# Nanobody replacements against a helix-turn-helix protein

The target is a helix-turn-helix protein from Alphaproteobacteria.

Target sequence: MTPEQCRAGRALVDWSRERLADASKVSHRTIVDFERGARAPRAGTLEALRHALEDLGVVFLASGEVKDGGPGVRLKKEG

Starting nanobody, numbered sequentially: QVQLQESGGGLVQAGGSLRLSCAASGNILSLKTVGWYRQAPGKEREFVAAINRFGNTAYADSVKGRFTISRDNAKNTVYLQMNSLKPEDTAVYYCASSNLDYWGQGTQVTVSS

The two are predicted to dock like this:
Amino acid sequence: MTPEQCRAGRALVDWSRERLADASKVSHRTIVDFERGARAPRAGTLEALRHALEDLGVVFLASGEVKDGGPGVRLKKEG
Amino acid sequence: QVQLQESGGGLVQAGGSLRLSCAASGNILSLKTVGWYRQAPGKEREFVAAINRFGNTAYADSVKGRFTISRDNAKNTVYLQMNSLKPEDTAVYYCASSNLDYWGQGTQVTVSS
Repeated sequence: MTPEQCRAGRALVDWSRERLADASKVSHRTIVDFERGARAPRAGTLEALRHALEDLGVVFLASGEVKDGGPGVRLKKEG
Repeated sequence: QVQLQESGGGLVQAGGSLRLSCAASGNILSLKTVGWYRQAPGKEREFVAAINRFGNTAYADSVKGRFTISRDNAKNTVYLQMNSLKPEDTAVYYCASSNLDYWGQGTQVTVSS
């Protein structure tokens, strides 16, 4: 999960960083630093954030990955 | 400024049920993710459940299988059905939208053993 994907996931479920912090039990400051690109969090921290967003319905996609889901957006792939 | 009103709290025996309601003026809740949070005396506020505008739900591990969040957009209301209540569920319960800048008074839930 990239910083951009985290911001987009929060937007899809209408969550502030504070609400994501509440649900994930990751500190608000850690989320701010991660989303700014100022600090790479540990793998366990990333998993907690991703899991909280997935529980509320976010589907994360790797480059080129196809999964069934609702309305969304993705960055085009350079060929 | 949006005001959310929690109601439905009370005193209940362990194993009992309560249904909390979260209502707002106008129909602003239909477009928002709404959550329930709780705070027991001397403890930090904790996440309980959330429902997004598409109907997807998330729950804290401590309440999964016992609590159900739902929304009725026609009534501009979000509900928390609490079943199999335990004394550790005793707290003031708050509802909040995704961009809440303040907390209301909440509704007291007391579960006696």

All structures and binding effects here are computed predictions, and none is measured.

## Step 1: p.Thr33Val

Binder Thr33, in CDR1, hydrogen-bonds to the backbone of target Val13 and rests against target Trp15. Once p.Thr33Val is in the sequence, predicted affinity is far lower, and no reliable binding pose emerges. Valine has threonine's shape without its hydroxyl, which suggests that the hydrogen bond matters.

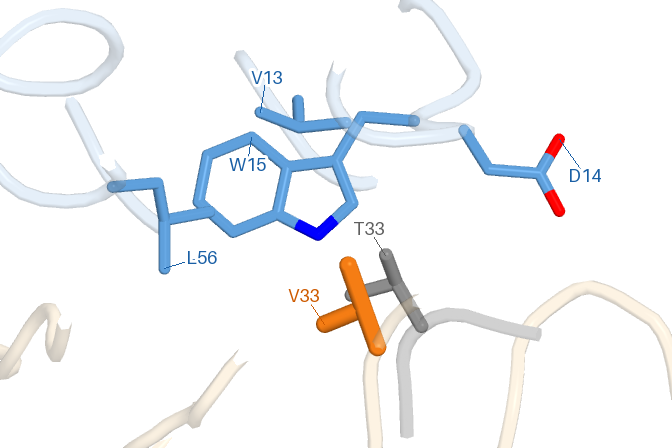
p.Thr33Val, with the old side chain gray, the new one orange, and target Val13, Asp14, Trp15 and Leu56 blue. Here and below, any dashes link polar atoms that lie close in one sampled model; the text goes by what most predictions agree on, which may be fewer bonds.

## Step 2: p.Lys32Asn, p.Phe54Trp and p.Ser97Trp

Binder Lys32 (CDR1) grazes target Asp14, Phe54 (CDR2) has no lasting contact, and Ser97 (CDR3) grazes target Arg19. The variant is predicted to bind about as well as the parent sequence (the best so far) and is not kept. Asn32 hydrogen-bonds to the backbone of target Leu12 and meets target Val13 and Asp14, Trp54 reaches target Pro71, and Trp97 finds no steady partner. Extra contacts need not bring a gain.

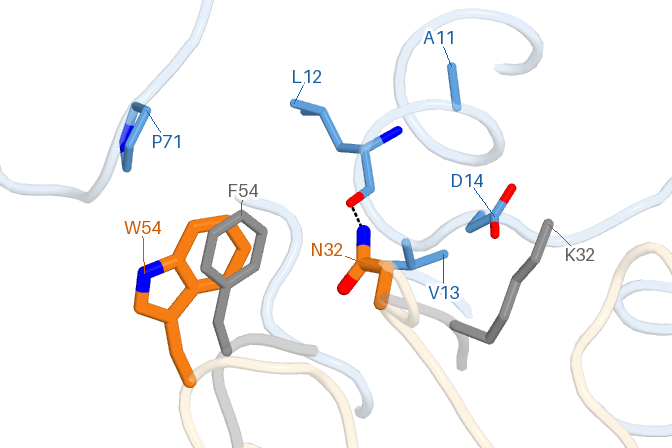
p.Lys32Asn and p.Phe54Trp with target Leu12, Val13, Asp14 and Pro71.

## Step 3: p.Asn52Thr

Binder Asn52, in CDR2, lies against target Leu56 and hydrogen-bonds to its backbone. Carrying p.Asn52Thr, the nanobody is expected to bind more strongly, and it becomes the parent sequence. Thr52 loses the hydrogen bond but touches both target Val13 and Leu56, while binder Asn56 eases off target Gly57. A compact side chain with a methyl group probably suits this nonpolar patch better than an amide.

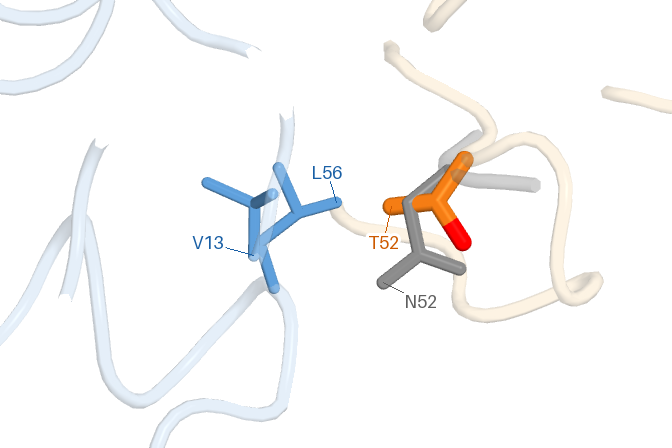
p.Asn52Thr with target Val13 and Leu56.

## Step 4: p.Ser98Tyr

Binder Ser98, in CDR3, hydrogen-bonds to the backbone and side chain of target Asp14, and sits against it and target Trp15. The takeaway for p.Ser98Tyr is that predicted binding deteriorates. Tyr98 keeps the packing but neither bond, although binder Lys32 now leans on target Asp14. The ring likely carries the hydroxyl too far out.

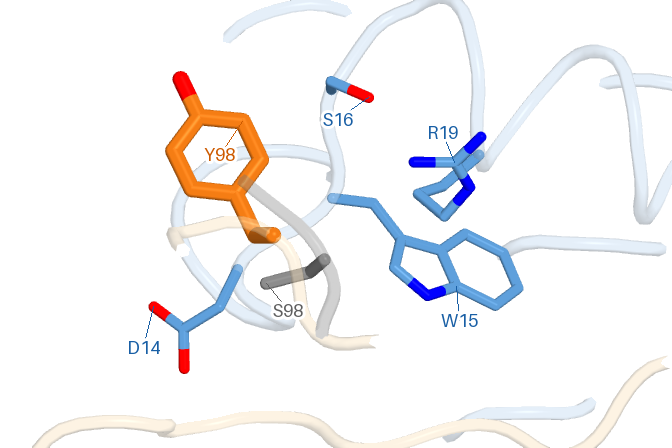
p.Ser98Tyr with target Asp14, Trp15, Ser16 and Arg19.

## Step 5: p.Thr57Ser

Binder Thr57, in CDR2, only brushes target Asp55 and Leu56. In the model, p.Thr57Ser renders the binder stickier toward the target, and it joins the parent sequence. Ser57 makes the same faint contacts, so they do not explain the gain.

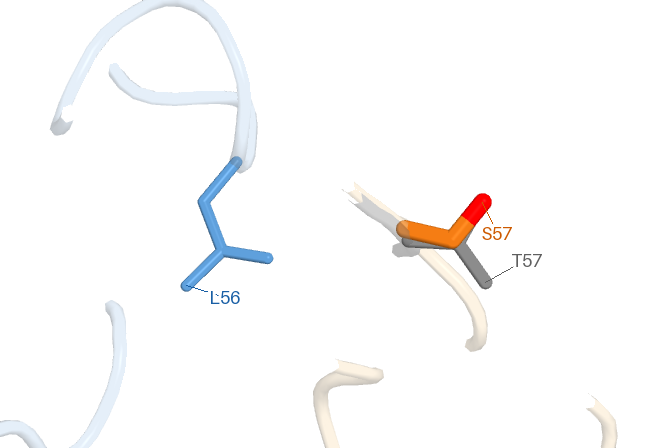
p.Thr57Ser with target Leu56.

## Step 6: p.Ala58Leu

Binder Ala58, in CDR2, nestles against target Asp55 and Leu56. Put simply, p.Ala58Leu is predicted to make the binder stick far less tightly. Leucine additionally reaches target Trp15 and Ala52. Elsewhere, binder Asn56 and Ser97 gain contacts, but Thr33 loses a backbone hydrogen bond to target Asp14 and Trp103 leaves target Arg19. The added bulk may shift how the whole nanobody sits.

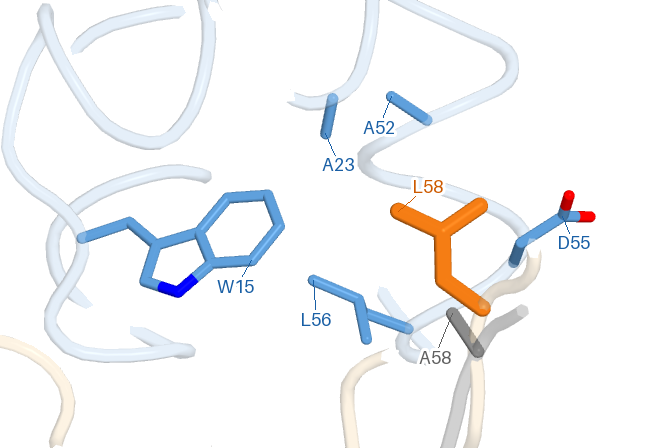
p.Ala58Leu with target Trp15, Ala52, Asp55 and Leu56.

## Step 7: p.Ala50Val

Binder Ala50, in CDR2, rests on target Trp15. With p.Ala50Val in the sequence, computed affinity is lower. Valine keeps that contact and adds target Leu56, but the space may be too tight for a branched side chain.

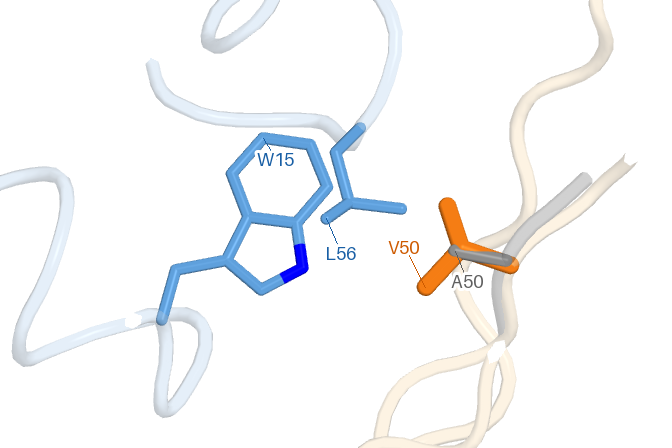
p.Ala50Val with target Trp15 and Leu56.

## Step 8: p.Lys32Tyr, p.Thr33Asn and p.Leu100Asp

Binder Lys32 grazes target Asp14, Thr33 hydrogen-bonds to target Val13 and Asp14, and the backbone of Leu100 (CDR3) bonds to target Arg19. This variant is a far weaker predicted binder than the parent sequence, with no dependable pose. Losing Thr33 is a plausible cause, given step 1, but the three effects cannot be separated.

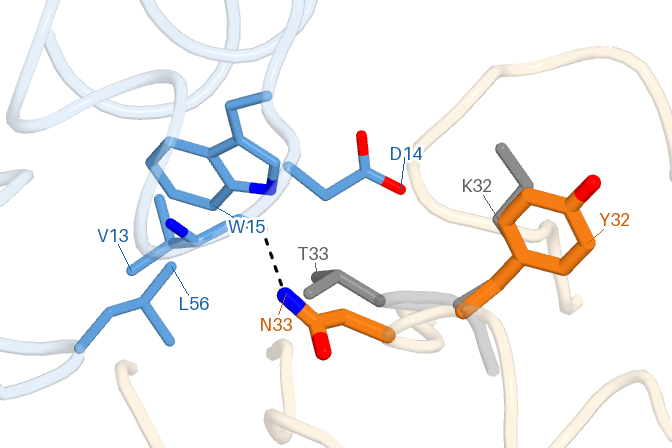
p.Thr33Asn and p.Lys32Tyr with target Val13, Asp14 and Trp15.

## Step 9: p.Thr33Pro, p.Ser57Val and p.Leu100Phe

Binder Thr33 and Leu100 start with those same hydrogen bonds, and Ser57 skims target Asp55 and Leu56. Carrying these replacements, the nanobody is expected to bind far more weakly, and its placement is uncertain. Proline lacks both a hydroxyl and a backbone NH, which may contribute alongside the other changes.

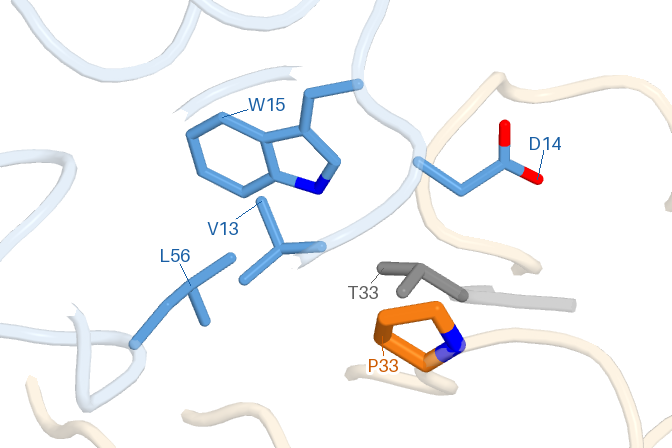
p.Thr33Pro with target Val13, Asp14 and Trp15.

## Step 10: p.Ala50Asp, p.Thr52Ala and p.Ser97Arg

Binder Ala50 contacts target Trp15, Thr52 covers target Val13 and Leu56, and Ser97 just reaches target Arg19. The upshot is that modelled binding deteriorates sharply, leaving no trustworthy pose. Burying a charge and trimming nonpolar packing could both hurt, though no replacement is isolated.

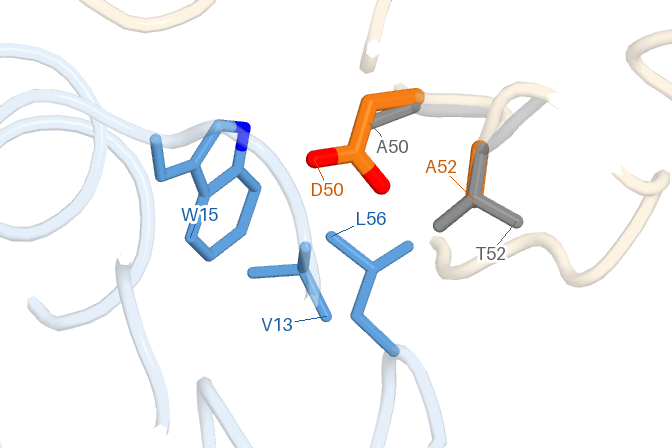
p.Ala50Asp and p.Thr52Ala, laid onto the earlier design's pose, with target Val13, Trp15 and Leu56.

## Step 11: p.Ala58Arg

The methyl of binder Ala58 meets target Asp55 and Leu56. As modelled, p.Ala58Arg renders the binder far less sticky, with no settled position on the target. Since nonpolar leucine and charged arginine both fare badly, size is the likely limit.

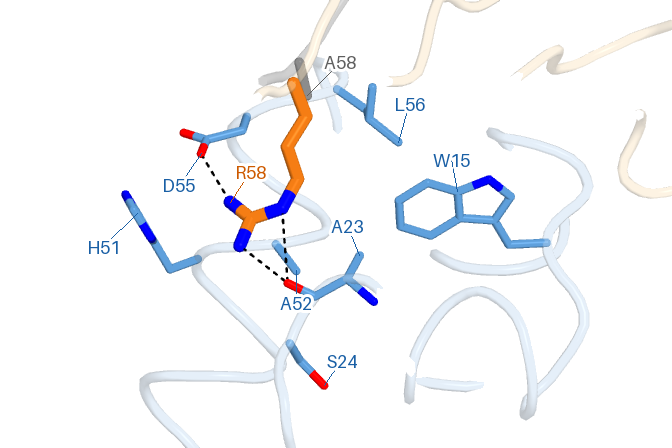
p.Ala58Arg with target Trp15, Ala23, Asp55 and Leu56.

## Step 12: p.Ala96Val

Binder Ala96, in CDR3, lightly touches target Arg19. In short, p.Ala96Val loosens predicted binding. Valine's own contact is just as light, and binder Asn56 regains target Gly57, but Thr33 and Ser98 each lose a hydrogen bond to target Asp14. Bulk at the loop's base may nudge them out of position.

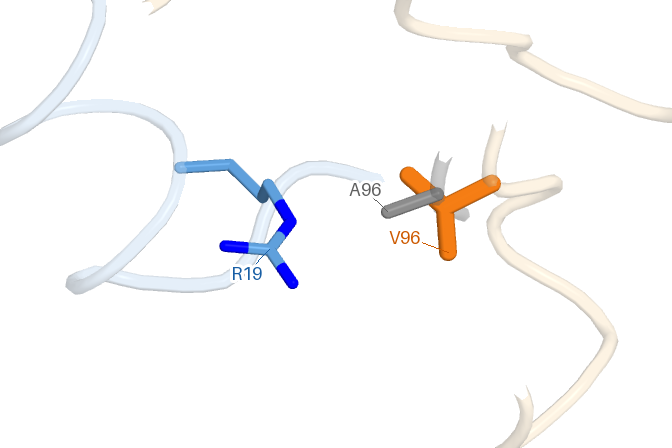
p.Ala96Val with target Arg19.

## Step 13: p.Leu29Ala, p.Ser98Gly and p.Leu100Gly

Binder Leu29 (CDR1) has no stable target contact. Ser98 hydrogen-bonds to target Asp14 and Ser16 and touches target Trp15, while the Leu100 backbone bonds to target Arg19. Once all three replacements are in, predicted affinity is higher, and they enter the parent sequence.

Gly98 gives up target Asp14 and Trp15 but adds a backbone-to-backbone hydrogen bond with target Ser16. Ala29 and Gly100 have no steady partners, and Thr33 loses its bond to target Asp14. Binder Arg45 gains a salt bridge to target Asp22, Lys32 settles on target Asp14, and Ala50 reaches target Leu56. The glycines may let CDR3 reseat, but credit belongs to the set.

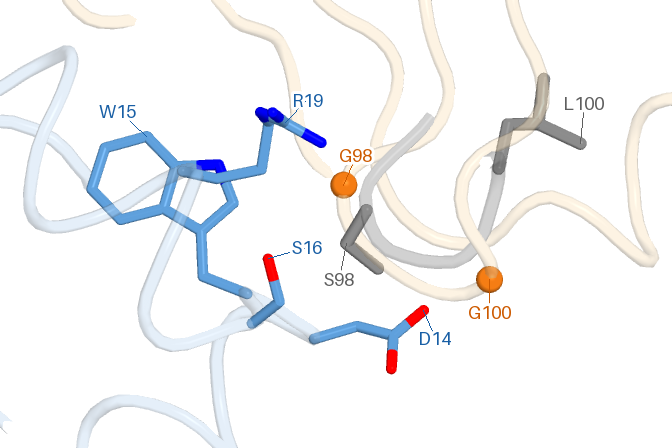
p.Ser98Gly and p.Leu100Gly with target Asp14, Trp15, Ser16 and Arg19.

## Step 14: p.Ser57Asn

Binder Ser57 has only glancing contact with target Asp55 and Leu56. Carrying p.Ser57Asn, the nanobody is expected to bind much like the parent sequence, which stays in place. Asn57 is equally peripheral, and a new salt bridge between binder Asp101 and target Arg19 brings no evident benefit.

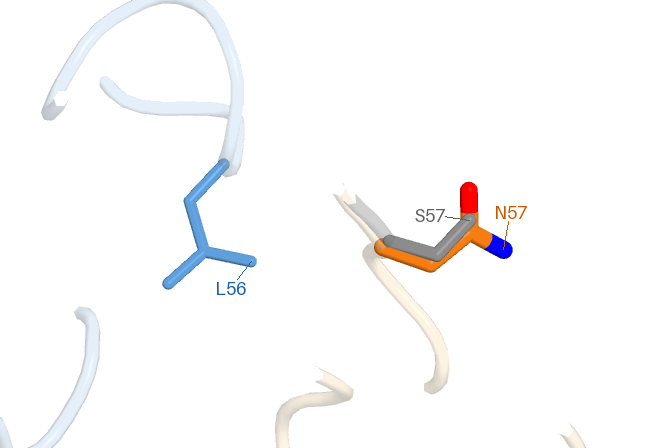
p.Ser57Asn with target Leu56.

## Step 15: p.Thr33Ser

Binder Thr33 still hydrogen-bonds to the backbone of target Val13. The takeaway for p.Thr33Ser is that computed binding deteriorates greatly. Serine keeps the bond and the binder's Ser97 backbone gains one to target Arg19, but Ala50 loses target Leu56. Together with step 1, this suggests that threonine's methyl matters as well as its hydroxyl.

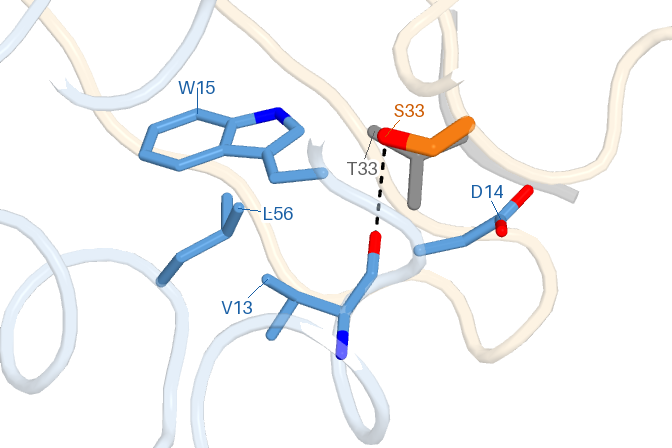
p.Thr33Ser with target Val13, Asp14, Trp15 and Leu56.

## Step 16: p.Asn56Asp

Binder Asn56, in CDR2, brushes target Leu56 and Gly57. In the prediction, p.Asn56Asp renders the binder less sticky. Aspartate grazes only target Leu56, and binder Ala50 loses target Trp15. A negative charge may be unwelcome near target Asp55.

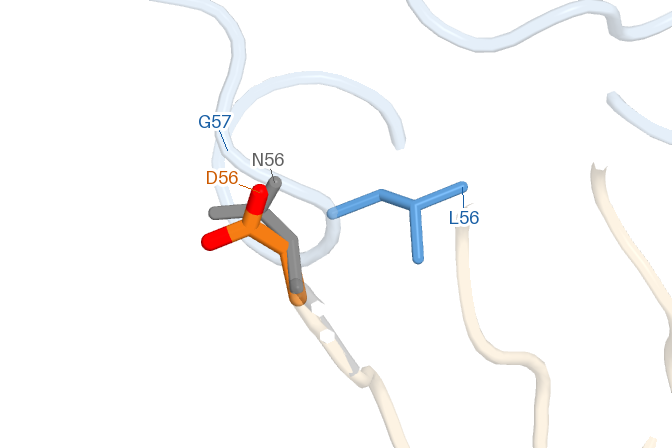
p.Asn56Asp with target Leu56 and Gly57.

## Step 17: p.Lys32Arg

Binder Lys32 lies against target Asp14. Put simply, p.Lys32Arg leaves predicted binding about as before, and it is not adopted. Arginine preserves the contact and the positive charge, which likely makes the two interchangeable.

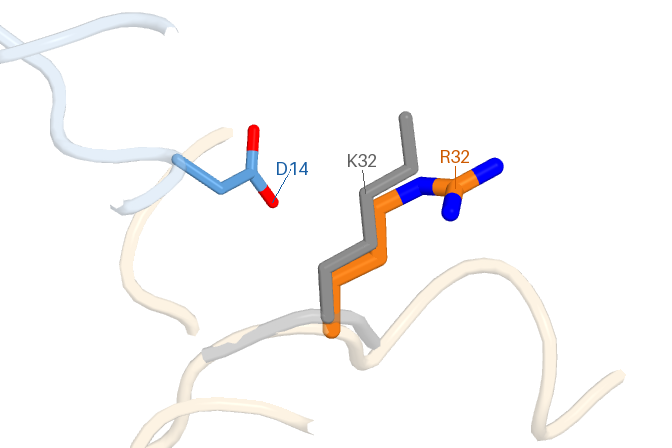
p.Lys32Arg with target Asp14.

## Step 18: p.Thr52Asp, p.Ser97Leu and p.Asp101Pro

Binder Thr52 sits on target Val13 and Leu56, while Ser97 and Asp101 in CDR3 skim target Arg19. With these replacements in the sequence, predicted affinity is far lower, and no convincing complex forms. Charge on the nonpolar patch or a distorted CDR3 could be responsible.

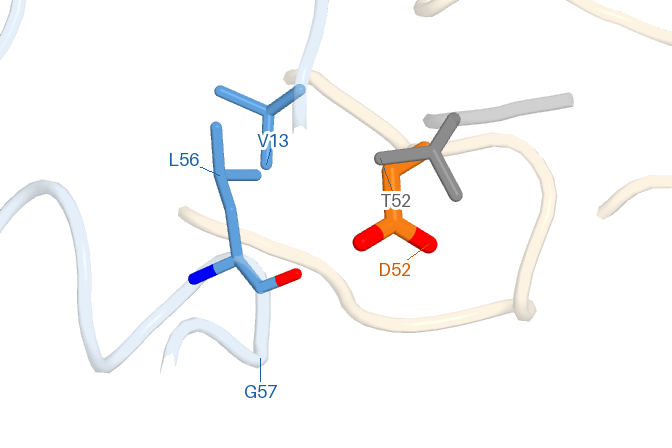
p.Thr52Asp with target Val13, Leu56 and Gly57.

## Final design: p.Leu29Ala, p.Asn52Thr, p.Thr57Ser, p.Ser98Gly and p.Leu100Gly

The best design combines steps 3, 5 and 13. It is predicted to bind far better than the starting nanobody, with a confidently modelled interface.

Final sequence: QVQLQESGGGLVQAGGSLRLSCAASGNIASLKTVGWYRQAPGKEREFVAAITRFGNSAYADSVKGRFTISRDNAKNTVYLQMNSLKPEDTAVYYCASGNGDYWGQGTQVTVSS

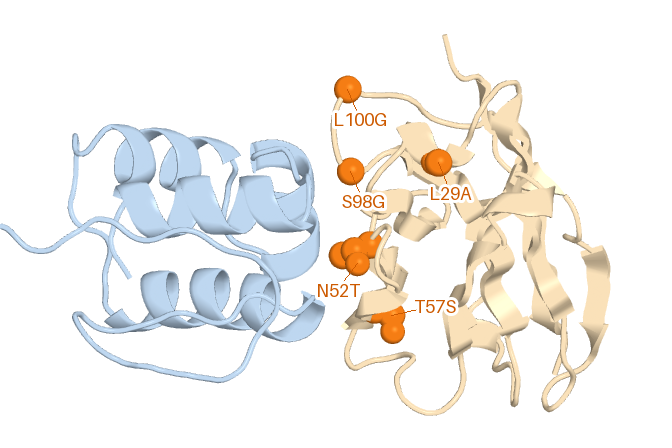
The final complex, with the target pale blue, the binder pale orange and side chains that differ from the start as orange spheres.

## What this target wants

The predictions favor compact side chains against target Val13, Trp15 and Leu56: alanine at binder positions 50 and 58, and threonine at 33 and 52. In CDR3 they favor Gly98 bonding through its backbone to target Ser16, at least alongside Ala29 and Gly100.

Binder position 32 accepts lysine or arginine beside target Asp14, and position 57 serine or asparagine. Framework residues Tyr37, Arg45, Phe47 and Trp103 cover target Arg19, Asp22 and Ala23, and binder Asn99 meets target Asp14, though none of these is varied.

The predictions argue against replacing binder Thr33, adding bulk at 50, 58, 96 or 98, and placing aspartate at 56. Aspartate at 50 or 52 is also suspect, but that evidence comes only from combined replacements.